A binder for this site on CcmA, a cell shape determination protein from Burkholderiaceae, faces a mixed chemical surface. The site consists largely of β-strands, where polar backbone groups lie beside aliphatic side chains and scattered charges, and any polar group that loses water on binding needs a new partner. All structures and outcomes described here come from computation, and none has been measured in an experiment.

Target sequence: MAAAPAVQLAPSTPQFEPAAREPVSHGYRIEGKELVIDHQAEDIRHVLQGQCAIQGAIEILAGGLYFAGSLPKGTINIPNGTLILAEGAEISAEISVKRLFNLGAIQASTVTAADLLVNWGRIDAKEVATVSLRNGGTLVAEHIRYGDMDSSGVLQGNLARTS

Starting minibinder sequence: GRRVYGLYITNEEGEISAIFYDPEENKNYILSPKEFKEFKRLMLERYPELYDEDNLYELDYDIFLEVYEEVKQ

Computed backbone of the complex, before any changes:
């Protein structure tokens, strides 16, 4: 009967609060409106700088990836690790990772972050799936499956809680 | 010692290229599929005791650079 809830695009009036510090053991924290990611806690071993333009399938079996370049066609598979997409990164790829921190732009048919999706950038997808969803950017998808969710940003699509 | 960390990219034809990262200088080294095939061949030829087709993800910098520079000639 009631449609799946969609977070309205028009933001509510934000209130100024002192920045809440989250423990570093969670791999990230939010300082005011900034997302700060602990690369060491996320085991980032691979770095692709902003001049890298790549096409194809990236597969990483151990450790995580910090990506600041462009991937206009391909896939990213990091089943046991973390993907960090820097501000300015542009990804057109199917994504399957354990943990995803997005500050860039993703256009994909499927974005799967098995454990955690933290979006401070833009995601346009057909399907997004994760256990924990934290959205402070723009996430637009046909279907969004999540276990738990906290959104201060734009969240648009058919939401399905998987409990 | 100083290490470089590789990742692999597979194109639609199944060809594999590699990008190695040197964290000390924050620098990427790129091998096209043809270059990466030659890189692997030279690694097996010169460093057979270190060659592990499944474990070329992390290499000593000096060994990596020696082989990389020859491939790029």
């Amino acid at each position: 009967m009631a449609a799946a809830p969609a977070v309205q695009l028009a933001p509510s009036t934000p209130q100024f609060e002192p920045a809440a510090r989250e423990p570093v053991s969670h791999g990230y924290r939010i300082e005011g409106k900034e997302l700060v990611i602990d690369h060491q806690a996320e085991d980032i071993r691979h770095v692709l700088q902003g001049q890298c333009a790549i096409q194809g399938a990236i597969e990483i079996l151990a450790g995580g990836l910090y990506f600041a370049g462009s991937l206009p066609k391909g896939t990213i598979n990091i089943p046991n690790g973390t993907l960090i997409l820097a501000e300015g990164a542009e990804i057109s790829a199917e994504i399957s990772v354990k943990r995803l921190f997005n500050l860039g732009a993703i256009q994909a048919s499927t974005v799967t972050a098995a454990d955690l999706l933290v979006n401070w950038g833009r995601i346009d997808a057909k399907e997004v799936a994760t256990v924990s969803l934290r959205n402070g950017g723009t996430l637009v998808a046909e279907h969004i499956r999540y276990g738990d969710m906290d959104s201060s940003g734009v969240l648009q699509g058919n939401l399905a809680r998987t409990s | 010692g100083r290490r470089v960390y590789g990742l692999y990219i597979t194109n639609e034809e199944g060809e594999i290229s590699a990008i190695f990262y040197d964290p000390e200088e924050n620098k990427n080294y790129i091998l096209s599929p043809k270059e990466f095939k030659e890189f692997k061949r030279l690694m097996l030829e010169r460093y057979p005791e270190l060659y592990d087709e499944d474990n070329l993800y992390e290499l000593d910098y000096d060994i990596f650079l020696e082989v990389y520079e020859e491939v790029k000639q």

Residues belong to the binder unless assigned to the target. On the starting design's first strand, L7 rests against target H46, L48 and I60, and T10 pairs its backbone with target A57. The second and third strands reach target V47, L48 and Q49. Each variant is built from and compared with the incumbent, the best design so far, and its substitutions are kept only if it takes that place.

Variant 1 combines Y8H, E12S and I19F. Y8 grazes target A57, I58 and E59, loop residue E12 forms a salt bridge with target K73, and I19 on the second strand lies against target L48. Predicted binding is reduced, and no reliable pose emerges. Removing the charge pair may contribute, although the three effects cannot be separated.

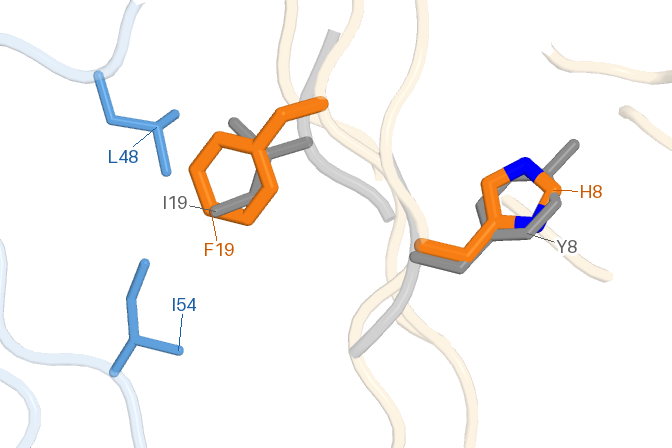
I19F and Y8H with target L48 and I54, showing old side chains in gray, new ones in orange and target residues in blue. Dashes in these pictures mark polar contacts in a single prediction; the text goes by what most predictions agree on, which may be fewer bonds.

Variant 2 carries I9L, N26D and Y57F. I9 on the first strand contacts target I54 and G56, N26 on the third hydrogen-bonds to target Q49, and loop residue Y57 has no consistent partner. The set is predicted to destabilize the complex. The binder's placement is uncertain, so altered branching at 9 and added charge at 26 are only candidate causes.

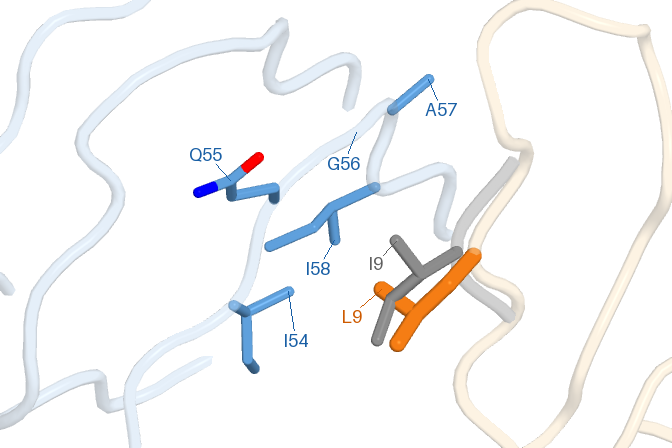
I9L beside target residues I54 to I58.

In variant 3, T10V changes the residue paired with target A57, and N28Q lengthens a third-strand amide that bonds to the backbone of target V47 and Q49. Predicted binding falls, with no dependable pose. The extra methylene may carry the amide past its partners.

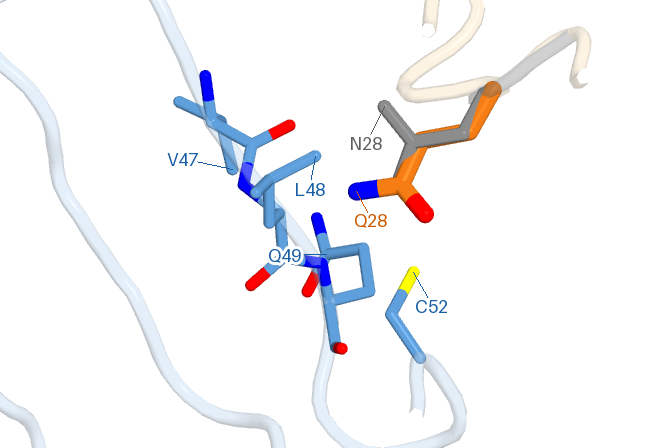
N28Q, overlaid on the earlier pose, with target V47, L48, Q49 and C52.

Variant 4 introduces Y8K, K34E and Y57D. Y8 only brushes target A57 to E59, while helical K34 and Y57 make no lasting contact. Predicted binding is improved, and this becomes the incumbent. K8 keeps the same light contacts, E34 makes none, and D57 just reaches target H46, so the contacts do not explain the gain.

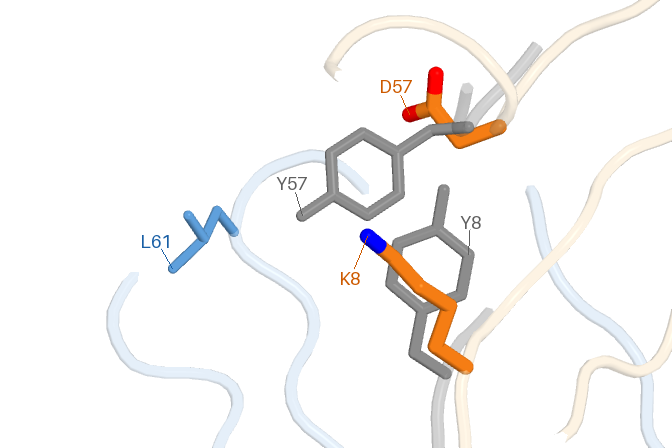
Y8K and Y57D with target L61.

Variant 5 pairs T10S, at the backbone link to target A57, with K27G, at a third-strand residue that skims target Q49. Together they reduce predicted binding. S10 retains the link, but G27 loses contact and N26 loses a backbone hydrogen bond to target Q49. Both new residues favor strands less, which may loosen the sheet.

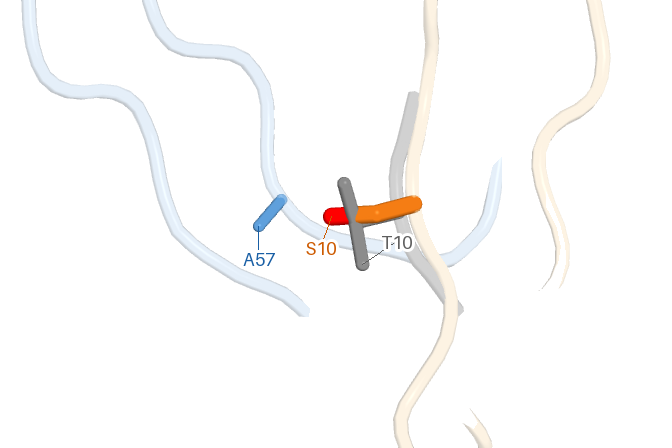
T10S opposite target A57.

Variant 6 makes the single substitution I9H, where isoleucine sits against target I54 and G56. It is predicted to destabilize the complex strongly. No trustworthy pose remains, and the more polar imidazole is probably a poor replacement beside the hydrocarbon of target I54.

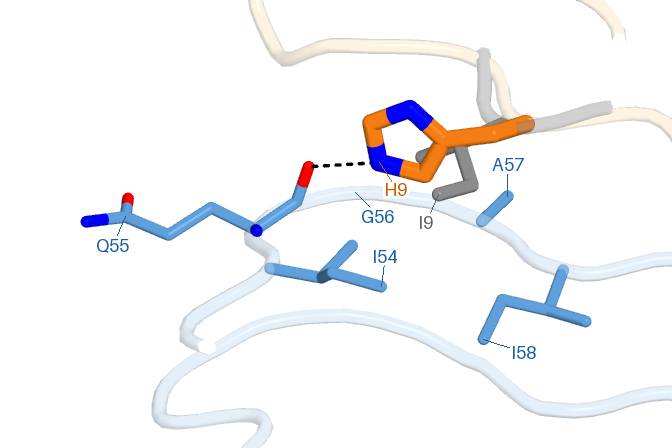
I9H alongside target residues I54 to I58.

Variant 7 applies Y21R to a second-strand tyrosine that leans on target V47. The substitution is predicted to stabilize the complex and is carried forward. R21 hydrogen-bonds to the backbone of target R45 and lies along target H46 and V47. Its long stem and terminal donors apparently outweigh the lost contacts of L7, I19 and N26 with target L48, I54 and Q49, respectively.

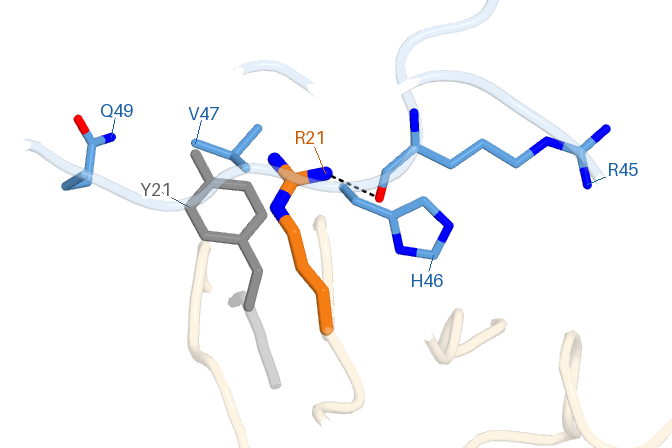
Y21R with target R45, H46, V47 and Q49.

Variant 8 contains E12R, at the salt bridge to target K73, and N28L, at the hydrogen bond to the backbone of target V47. Predicted binding drops sharply, and the binder cannot be placed reliably. Arginine would be expected to repel the lysine, and leucine's side chain cannot form hydrogen bonds.

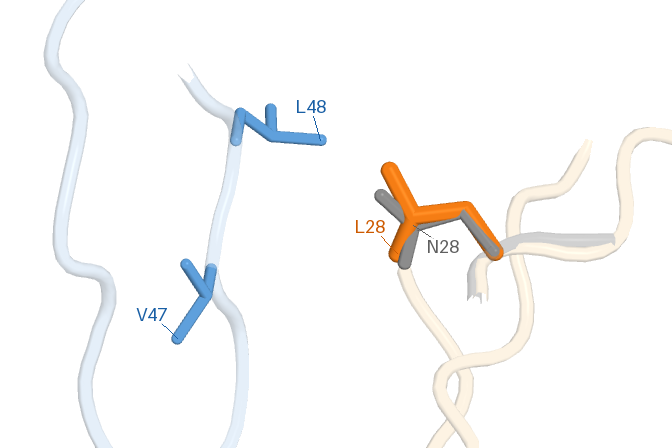
N28L, superimposed on the earlier pose, with target V47 and L48.

Variant 9 combines G6E, T10Q and R21Y. G6 on the first strand grazes target H46, T10 pairs with target A57, and R21 spans target R45 to V47. The result is reduced predicted binding. E6 and Q10 keep the old contacts, L7 trades target H46 for L48, and N26 regains target Q49. Y21 reaches only target V47, making the loss of arginine a likely cause.

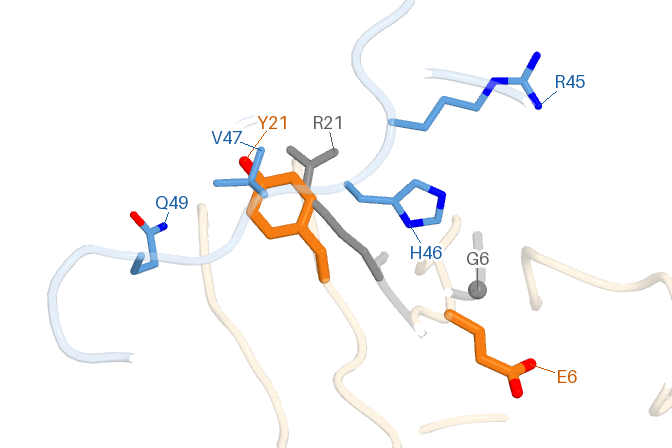
R21Y and G6E with target R45, H46, V47 and Q49.

Variant 10 has R21M alone, replacing the side chain that bonds to target R45 and covers target H46 and V47. Predicted binding is greatly reduced, leaving no well-defined pose. Methionine is also long and flexible, which suggests that the guanidinium group is what matters.

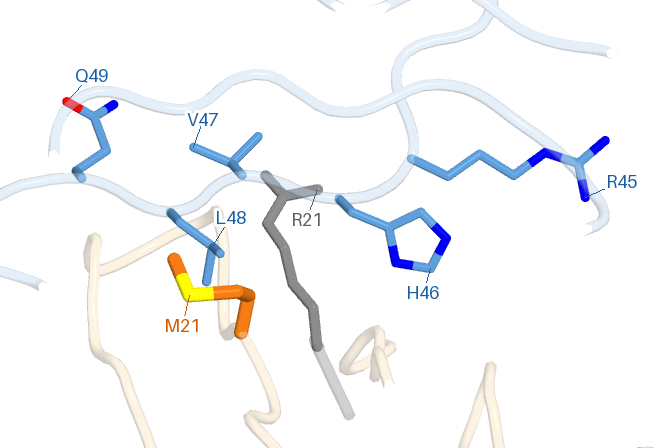
R21M beside target residues R45 to Q49.

Variant 11 brings together E12K, R21L and E58Q. E12 and fourth-strand E58 form salt bridges with target K73 and R45, respectively, and R21 bonds to the latter's backbone. A large destabilization of the complex is predicted. The pose is unresolved, but none of the replacements seems able to reproduce its predecessor's polar interaction.

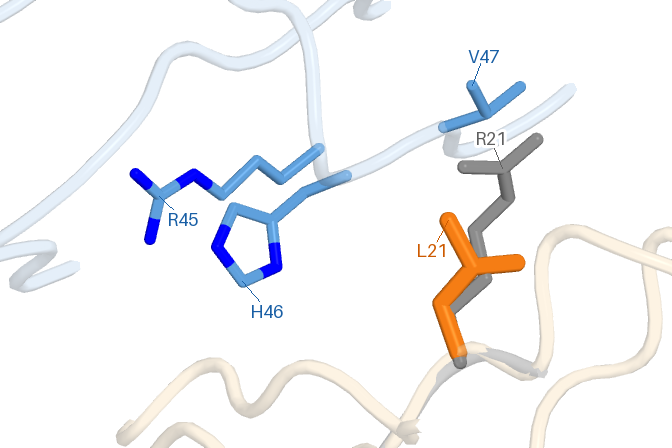
R21L, placed on the earlier pose, with target R45, H46 and V47.

Variant 12 carries I9L, R21K and N28E, at residues that engage target I54, target R45 to V47, and the backbone of target V47, respectively. Predicted binding is much reduced, without a credible pose. Lysine keeps the charge but may lack arginine's reach, and glutamate cannot donate a hydrogen bond as asparagine does. Neither effect is isolated.

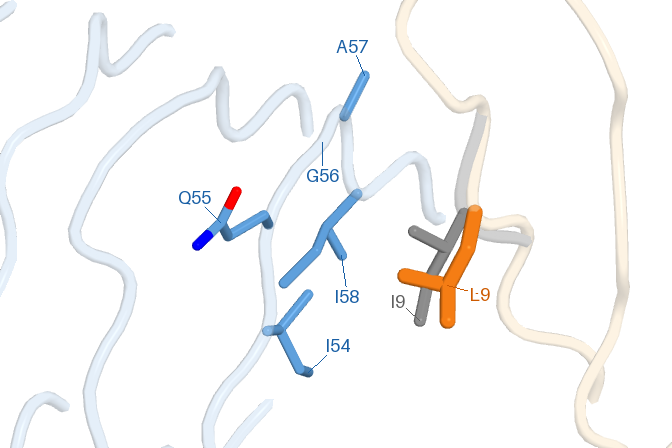
I9L with the target segment from I54 to I58.

Variant 13 makes L7Y, T10M and R21Y. L7 nestles against target H46 and I60, T10 pairs with target A57, and R21 holds the backbone of target R45. These changes are predicted to destabilize the complex markedly, and its geometry becomes uncertain. Crowding by the rigid ring at 7 could compound the loss of arginine.

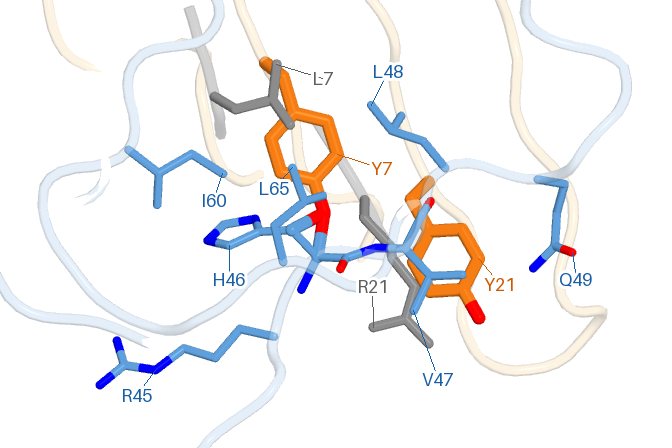
L7Y and R21Y with target R45 to Q49, I60 and L65.

Variant 14 changes two neighbors through G6Y and L7M. G6 makes slight contact with target H46, and L7 meets target H46 and I60. Predicted binding improves, giving a new incumbent. Y6 forms a backbone hydrogen bond to target H46, and M7 extends across target H46, L48, I58 and I60. K8 gains packing and a salt bridge with target E59, while I19 leaves target L48. Flexible methionine may fill this patch better, and replacing glycine may steady the strand, but the credit cannot be divided.

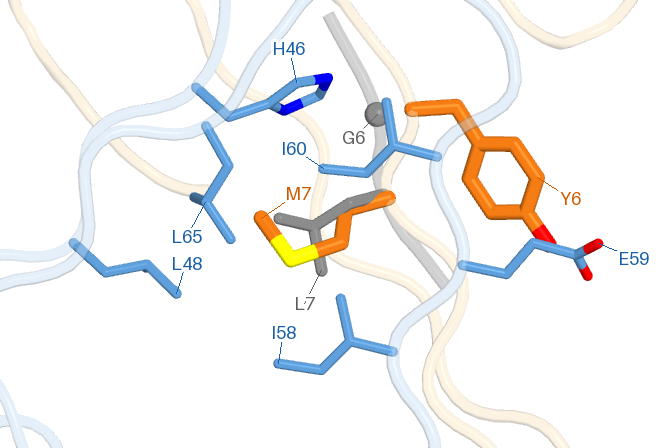
L7M and G6Y with target H46, L48, I58, E59, I60 and L65.

Variant 15 applies R21M to this incumbent, in which arginine still engages target R45, H46 and V47. The reduction in predicted binding is large. M21 retains contact only with target H46, supporting the inference that arginine's hydrogen bond and broader packing are important.

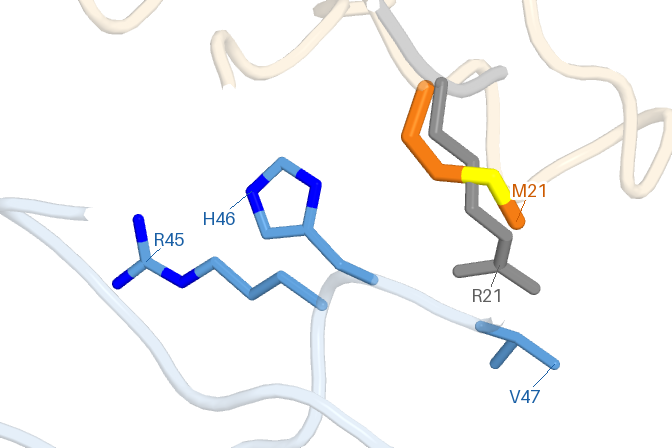
R21M with target R45, H46 and V47.

Variant 16 combines Y5W, E12A and R21M. Y5 on the first strand rests on target R45, E12 pairs with target K73, and R21 spans target R45 to V47. Predicted binding falls steeply. W5 keeps its contact and D57 gains a salt bridge to target R45, but A12 disengages, M21 only brushes target R45 and H46, and K8 loses its packing against target E59. R21M could account for much of the decline.

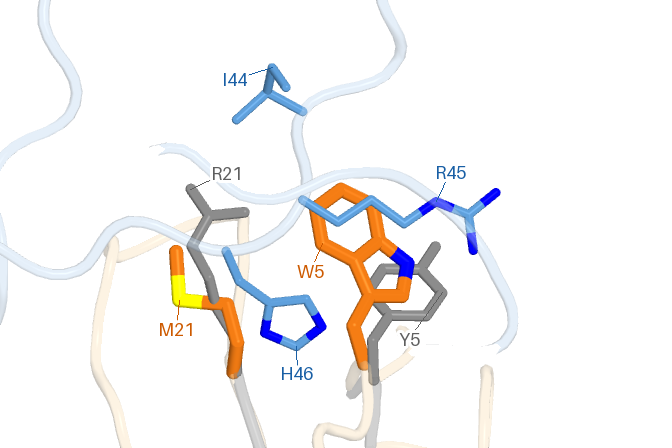
R21M and Y5W with target I44, R45 and H46, the old binder overlaid on the new pose.

Variant 17 introduces Y6Q, I9Y and D57Y. Y6 has a backbone hydrogen bond to target H46, I9 contacts target I54, and D57 grazes target L61 and A62. Predicted binding is essentially unchanged, so the incumbent stays. In a shifted pose, Y9 bonds to the backbone of target Q55 and covers target Q55 and G56, Y57 settles on target L61 and A62, and Y5 bonds to target R45 and contacts target A62. Positions 6 and 28 lose their hydrogen bonds, plausibly offsetting these gains.

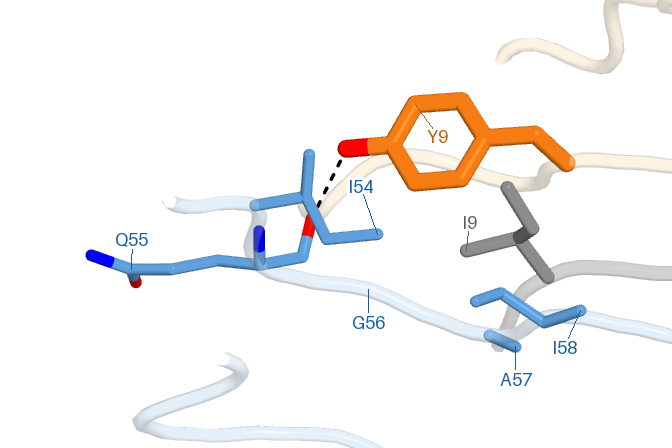
I9Y beside target residues I54 to I58.

The best design overall is variant 14, which differs from the start by G6Y, L7M, Y8K, Y21R, K34E and Y57D. Its predicted binding is greatly improved over the starting design, and its interface is modelled with confidence.

Final minibinder sequence: GRRVYYMKITNEEGEISAIFRDPEENKNYILSPEEFKEFKRLMLERYPELYDEDNLDELDYDIFLEVYEEVKQ

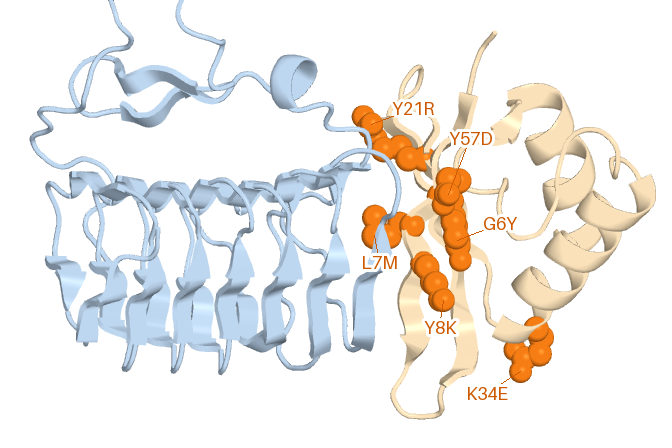
The whole final complex, with the target in pale blue, the binder in pale orange and side chains that differ from the start as orange spheres.

The predictions favor a binder strand that pairs with the target backbone, joining positions 8 and 10 to target E59 and A57, with a further backbone hydrogen bond from Y6 to target H46. Along it, the preferred combination has Y5 against target R45, a flexible hydrophobic residue at 7 among target H46, L48, I58 and I60, lysine at 8 opposite target E59, and isoleucine at 9 against target I54. The clearest single preference is arginine at 21, which reaches the backbone of target R45 while covering target H46 and V47. Threonine at 10, an acid at 12 facing target K73 and asparagine at 28 by target V47 also appear favored, though only from combined substitutions. The predictions argue against replacing R21, placing histidine at 9 and, less directly, putting a positive charge at 12.